Mutating a nanobody against a UPF0033 domain

The target was a UPF0033 domain-containing protein from Actinomycetota, possibly only one domain of it.

Target sequence: MIELDCLGQRCPLPVIALARRIRDVAIGEVVRVLADDPAAANDIPAWCRMKQQEYLGSPEADAFEVRRLS

Starting nanobody, numbered sequentially along the chain: QVQLQESGGGLVQAGGSLRLSCTTSGFTDDFFAMSWFRQAPGEEREFVGEITWFSDTTRYADSVKGRFTISRDNAKNTFYLQMNSLKTEDTAVYYCARLLAYYDDPYDTSGYDPWGQGTQVTVSS

The two are predicted to dock like this:
């Protein structure tokens, strides 16, 4: 699991970071994104649907977890 | 490679409305958002607003909030800037640009490529 610190970044910057760094983990591994822009709660799952990655949910405030599927 | 083309500019009276269009030749893995900028003579390009294309999240510069609305039509690969209650200070060349990545200042133009050619909007009193 890697963790991306995107606190203080407006959307879509956390999604850009996720898209760039998800390639750094093996398929089946998790990327955690820390983001406090309210739009991240909509944008991260939407990006996962578009790119066919698995959105695992938000385990705590301002944290979003994504499993690489491809 | 992605290309952008603006259209819809023109001359309009203050208080009037215009709708600008930005057509893209396609989407790529690094296409995250479409932003509108404007530039008046002798000034730097100024951020106007942005739409995240995969989620329709929008945001606007304070100077245009409540007057301008960004939308998209996926079937036409087109993004729109609806400009209402236009003021003479809205006179500028308007550009659309694709957001790629940005790390220092999210309103800095260095994170955008490509840019459209620009379309002139002139608001007369």

All structures and binding outcomes here were predicted by computation, and none was measured.

The first mutant changed the nanobody's aspartate 29 to isoleucine, phenylalanine 32 to isoleucine and leucine 99 to valine. Asp29 had formed a salt bridge with target Lys51, Phe32 had covered target Val15, Ile16 and Ala19, and Leu99 had rested on target Pro12. The mutant was predicted to bind far worse, leaving the starting design as the reference, the best so far and the basis for the next mutant. It could not be placed reliably on the target, plausibly because it lost both a charge pair and hydrophobic bulk.

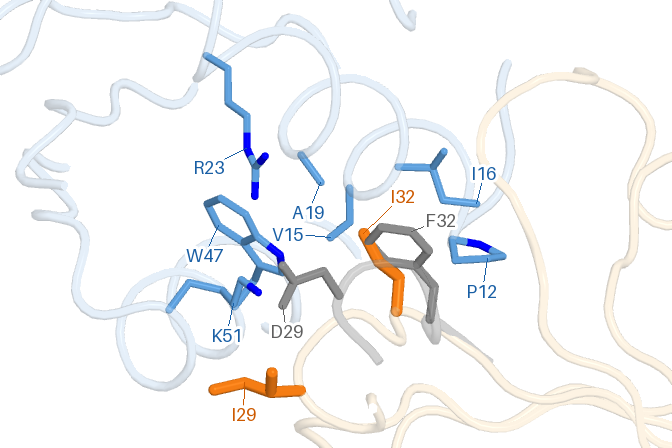
Phenylalanine 32 and aspartate 29, each to isoleucine, with old side chains gray, new ones orange and target residues, including Val15, Ile16 and Lys51, blue. Each close-up shows one of several predicted models, with close polar atoms joined by dashes; the description keeps to bonds found in a majority of the models.

Tyrosine 102 to aspartate altered a CDR3 residue that had no consistent target contact. The mutation was predicted to boost binding and entered the reference. Asp102 formed a salt bridge with Arg20 on a target helix, probably giving an idle position a useful partner.

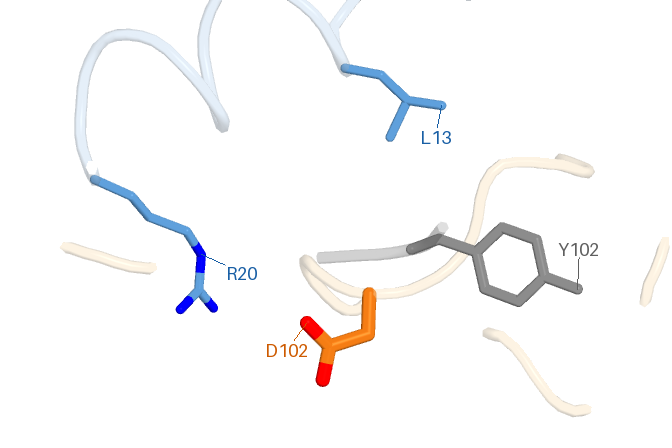
Tyrosine 102 to aspartate, with target Leu13 and Arg20.

Serine 55 to tryptophan replaced a CDR2 residue that lay against target Asp43 and hydrogen-bonded to it, with a further backbone hydrogen bond to target Asn42. This was predicted to weaken binding severely. No dependable complex emerged, suggesting that the indole was too large for this close polar contact.

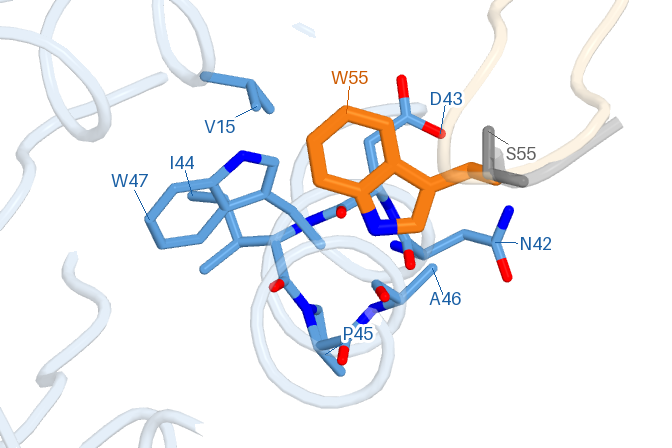
Serine 55 to tryptophan, overlaid on the reference pose by target Asn42, Asp43 and Ala46.

Threonine 52 to serine, tryptophan 53 to serine and aspartate 104 to tyrosine came together. Trp53 had leaned on target Met50, while Thr52 had grazed target Pro12 and Asp43, and Asp104 target Leu13. The mutant badly underperformed in silico. Its placement was uncertain, though removing the ring from Met50 was a plausible cost.

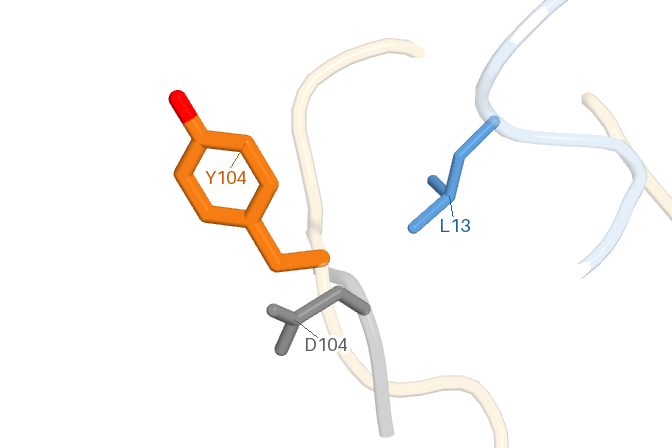
Aspartate 104 to tyrosine, with target Leu13.

Serine 55 to lysine put a positive charge where serine had bonded to target Asn42 and Asp43. It was predicted to be very harmful and gave no credible binding geometry. Charge complementarity apparently could not compensate for a long chain in a tight space.

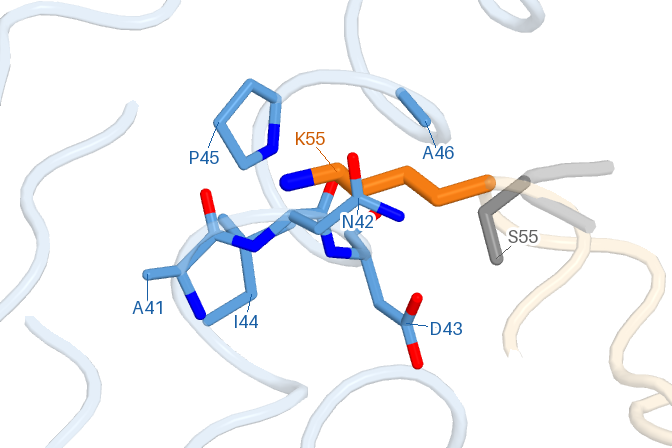
Serine 55 to lysine, overlaid on the reference pose by target Asn42 and Asp43.

Another mutant combined glutamate 50 to isoleucine, threonine 57 to lysine and alanine 101 to tyrosine. Thr57 had hydrogen-bonded to target Asn42 and Asp43; Glu50 had skimmed target Cys11 and Pro12, and Ala101 target Ile16 and Arg20. The set was predicted to diminish binding greatly. Without a trustworthy complex, loss of the threonine hydroxyl was only one candidate cause.

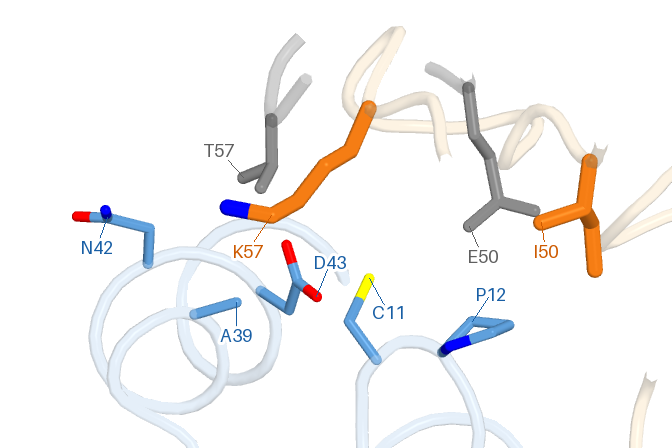
Threonine 57 to lysine and glutamate 50 to isoleucine, with target Cys11, Pro12, Asn42 and Asp43.

Tyrosine 103 to serine removed a ring that had brushed target Leu13. It was predicted to be harmless but no real improvement, so the reference kept tyrosine. Serine made the same glancing contact, implying that the ring contributed little.

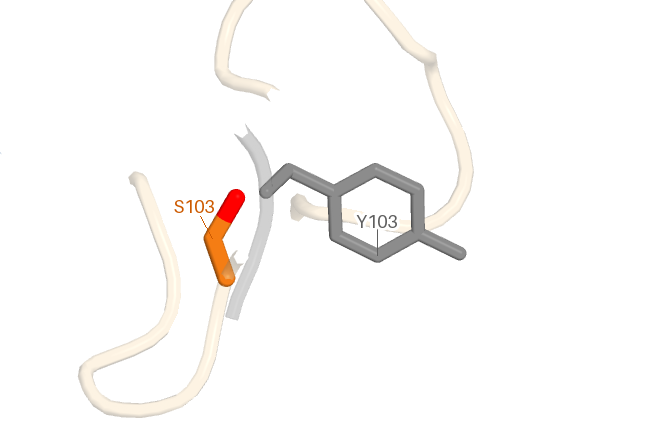
Tyrosine 103 to serine, with no target residue near enough to show.

Threonine 52 to isoleucine changed a CDR2 residue in faint contact with target Pro12 and Asp43. The mutant outperformed the reference in silico and replaced it. Ile52 settled against target Cys11 and Pro12, although the nanobody's Phe54 lost contact with target Asp43. Isoleucine keeps threonine's branched shape but is larger and nonpolar, which probably suited this hydrophobic stretch of loop.

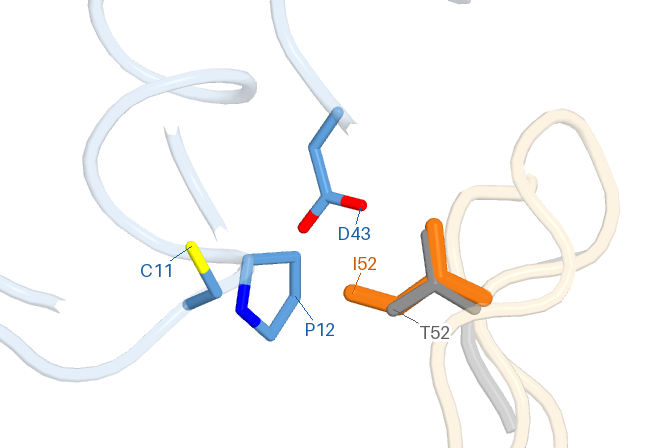
Threonine 52 to isoleucine, with target Cys11, Pro12 and Asp43.

Isoleucine 52 to phenylalanine was joined by tyrosine 103 to valine and proline 106 to lysine. Ile52 had met target Cys11 and Pro12, Tyr103 the edge of target Leu13, and Pro106 target Arg10. The mutant was predicted to bind much worse. Phe52 also reached target Asp43, while Val103 and Lys106 made only marginal contacts. Nearby, the nanobody's Phe54 shifted off target Ala46, its Ser55 lost the bond to target Asn42, and its Arg59 no longer rested on target Arg10. Crowding by the ring, or repulsion between lysine and Arg10, may have been responsible.

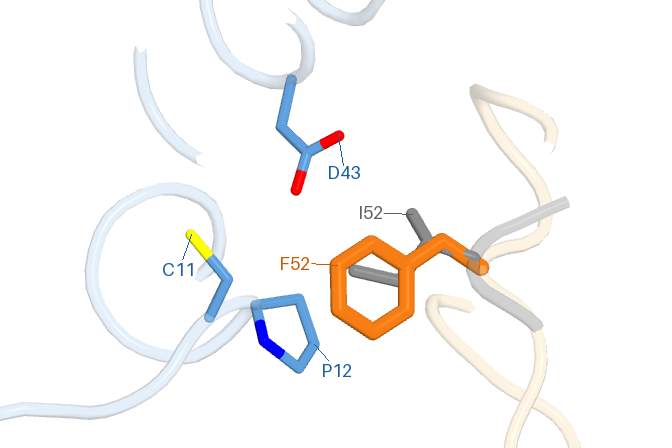
Isoleucine 52 to phenylalanine, with target Cys11, Pro12 and Asp43.

Next came serine 55 to threonine, arginine 59 to leucine and proline 106 to alanine. Ser55 had bonded to target Asn42 and Asp43, and both Pro106 and the like-charged Arg59 had lain against target Arg10. The combination was predicted to weaken binding sharply, with no settled orientation. Any relief of repulsion was presumably outweighed by lost packing or by the extra methyl at position 55.

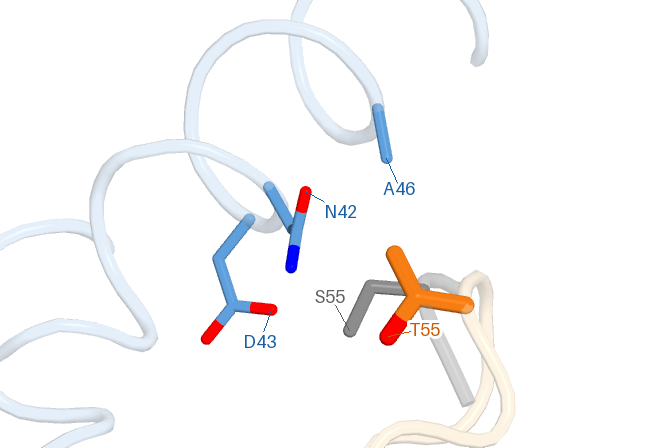
Serine 55 to threonine, with target Asn42, Asp43 and Ala46.

Methionine 34 to leucine accompanied isoleucine 52 to arginine and aspartate 102 to tyrosine. Met34 had no regular partner, Ile52 had covered target Cys11 and Pro12, and Asp102 had paired with target Arg20. This mutant fell far short of the reference in silico. It yielded no reliable complex, perhaps because it put a charge on a nonpolar patch while removing a salt bridge.

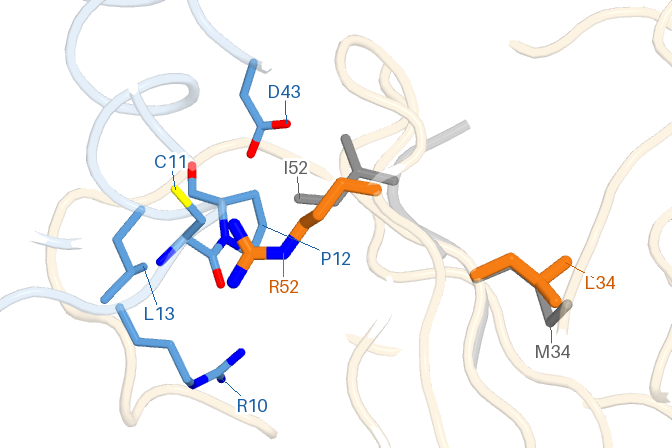
Isoleucine 52 to arginine and methionine 34 to leucine, overlaid on the reference pose by target Arg10, Cys11 and Pro12.

Tryptophan 53 to serine, now alone, removed the ring lying on target Met50. It was predicted to diminish binding greatly, and the nanobody's position became uncertain. Aromatic rings associate well with methionine, and this contact, or the ring's support of CDR2, appeared important.

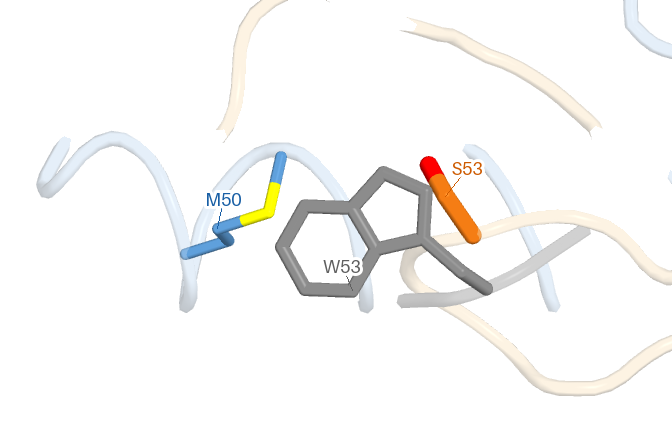
Tryptophan 53 to serine, with target Met50.

Phenylalanine 32 to valine shrank the CDR1 residue spanning target Pro12, Val15, Ile16 and Ala19. The mutant was predicted to bind far worse and had no convincing placement. Valine, though hydrophobic, was probably too short to cover this helix face.

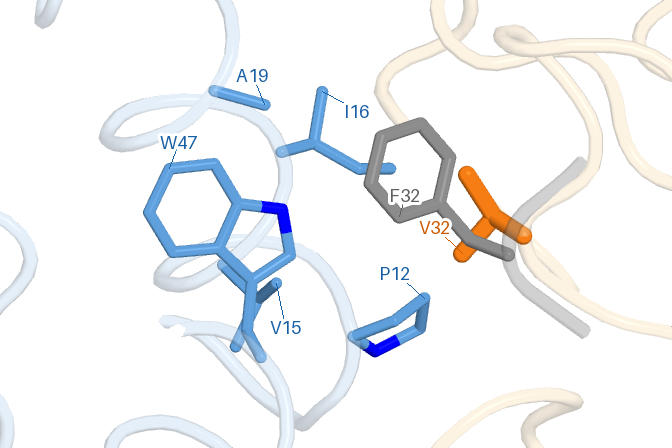
Phenylalanine 32 to valine, with target Pro12, Val15, Ile16 and Ala19.

Phenylalanine 32 to tyrosine was combined with leucine 99 to phenylalanine and proline 106 to isoleucine. The old residues had touched that same face, target Pro12 and target Arg10, respectively. The mutations were predicted to strengthen binding, and all three entered the reference. Tyr32 kept the ring's contacts, Phe99 spread across target Pro12, Leu13 and Ile16, and Ile106 only grazed target Cys11 and Pro12. The nanobody's Thr57 gained contact with target Ala39, while its Ile52 drew away from target Cys11. Broader hydrophobic coverage by Phe99 was a plausible explanation, but no mutant isolated it.

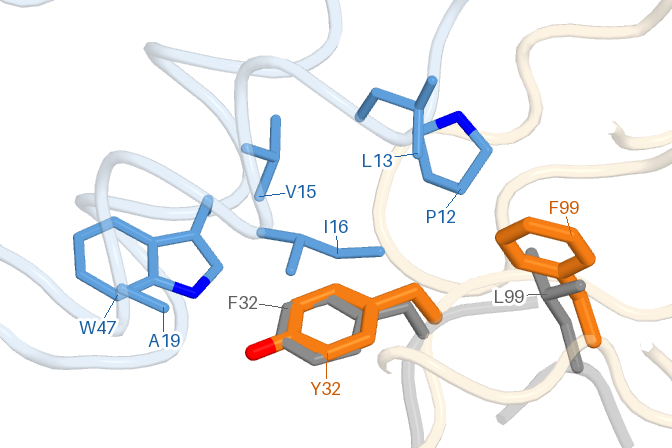
Phenylalanine 32 to tyrosine and leucine 99 to phenylalanine, with target Pro12, Leu13, Val15 and Ile16.

Serine 55 to leucine replaced the hydrogen-bond partner of target Asp43 with a hydrocarbon side chain. It was predicted to be very harmful. No well-defined complex formed, consistent again with a need for serine's small size and hydroxyl.

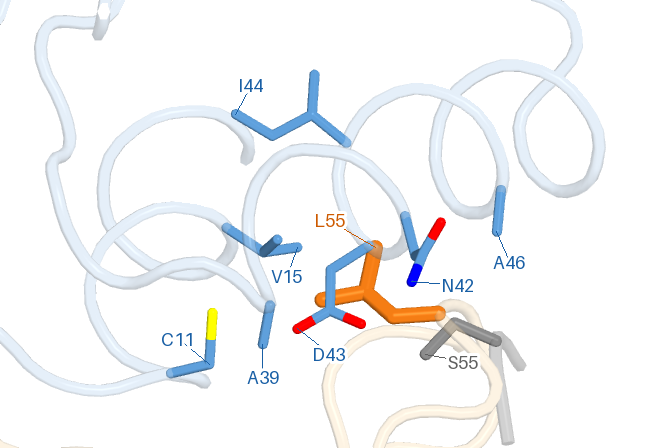
Serine 55 to leucine, overlaid on the reference pose by target Asn42 and Asp43.

Phenylalanine 54 to tyrosine, serine 55 to aspartate and tyrosine 103 to phenylalanine followed. Phe54 had nestled among target Val15, Ala46, Trp47 and Met50, Ser55 had bonded to target Asp43, and Tyr103 had brushed target Leu13. The mutant underperformed heavily in silico and could not be positioned with confidence. Likely liabilities were a carboxylate facing Asp43 and a hydroxyl in a nonpolar pocket.

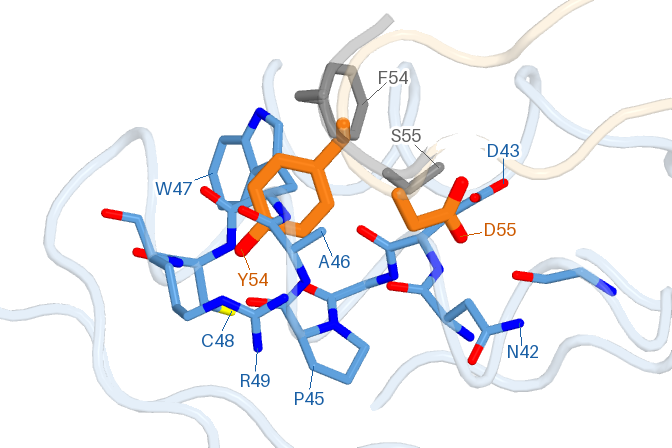
Phenylalanine 54 to tyrosine and serine 55 to aspartate, overlaid on the reference pose by target Asp43, Ala46 and Trp47.

Aspartate 29 to isoleucine, by itself, changed the salt-bridge partner of target Lys51. It was predicted to weaken binding greatly. Ile29 scarcely reached the lysine; the nanobody's Thr57 also left target Ala39, and its Phe54 regained target Asp43. The lost charge pair was the likeliest cause.

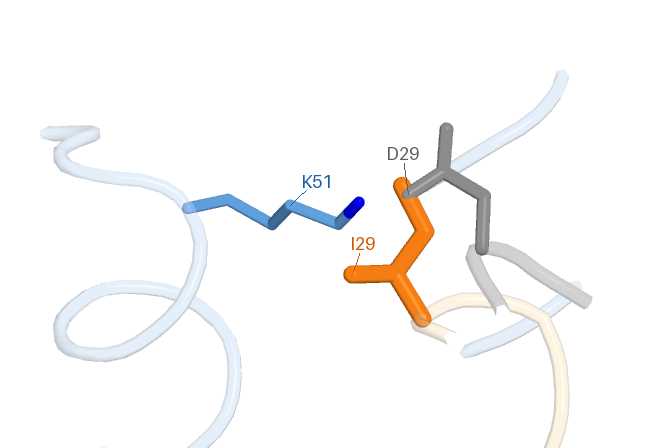
Aspartate 29 to isoleucine, with target Lys51.

Tyrosine 32 to aspartate came with serine 55 to lysine and tyrosine 103 to glutamine. On the target, the old residues had respectively covered the patch around Val15, bonded to Asp43 and skimmed Leu13. The mutant was predicted to bind much worse, with no clear docking arrangement. Lys55 had already fared poorly alone, and a charge on the hydrophobic patch probably added to the cost.

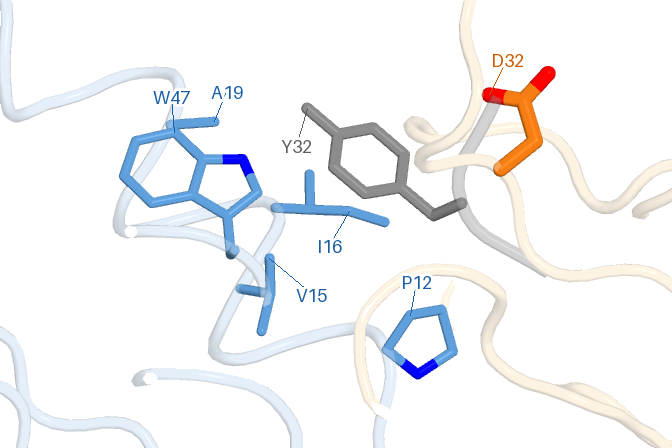
Tyrosine 32 to aspartate, overlaid on the reference pose by target Pro12, Val15, Ile16 and Ala19.

Aspartate 29 to glutamate was made with leucine 100 to arginine and threonine 109 to glutamate. Only Asp29 had a steady partner, target Lys51. The set was predicted to be helpful and was carried forward. Glu29 kept the salt bridge, and the other two made no lasting target contact. The nanobody's Ala101 lost its packing against target Ile16, and its Asp102 the bridge to target Arg20. These contacts did not explain the gain.

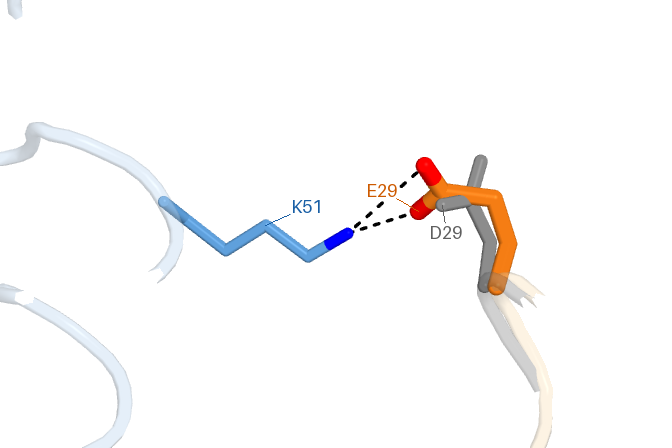
Aspartate 29 to glutamate, with target Lys51.

That mutant was the best overall, predicted to bind far better than the starting nanobody through a confidently modelled interface.

Final sequence: QVQLQESGGGLVQAGGSLRLSCTTSGFTEDFYAMSWFRQAPGEEREFVGEIIWFSDTTRYADSVKGRFTISRDNAKNTFYLQMNSLKTEDTAVYYCARFRADYDDIYDESGYDPWGQGTQVTVSS

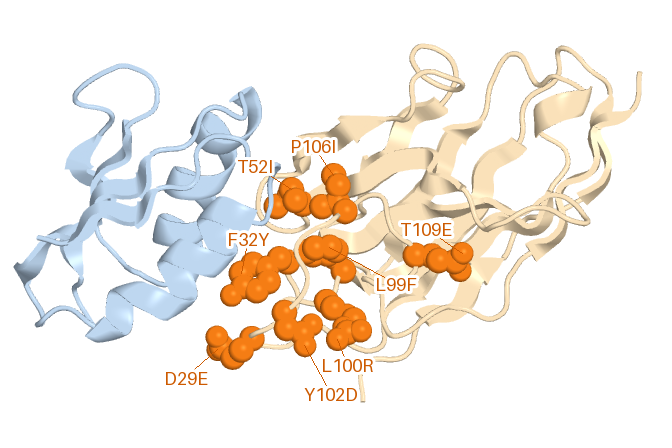
The final complex, with the target pale blue, the nanobody pale orange and side chains that differ from the start as orange spheres.

The predictions favored broad nonpolar coverage of the target's Cys11 to Ala19 segment, supplied by phenylalanine or tyrosine at nanobody position 32, isoleucine at 52 and, within a combined change, phenylalanine at 99. Against the target helix bearing Asp43 and Met50, they favored keeping the rings of Trp53 and Phe54 and the hydrogen bonds of Ser55 and Thr57. An acidic residue at 29 suited target Lys51. Aspartate at 102 helped when introduced opposite target Arg20, though its bridge did not persist, and position 103 tolerated serine. The changes to avoid, by these predictions, were shrinking the rings at 32 or 53, removing the charge at 29, and putting anything larger than serine at 55.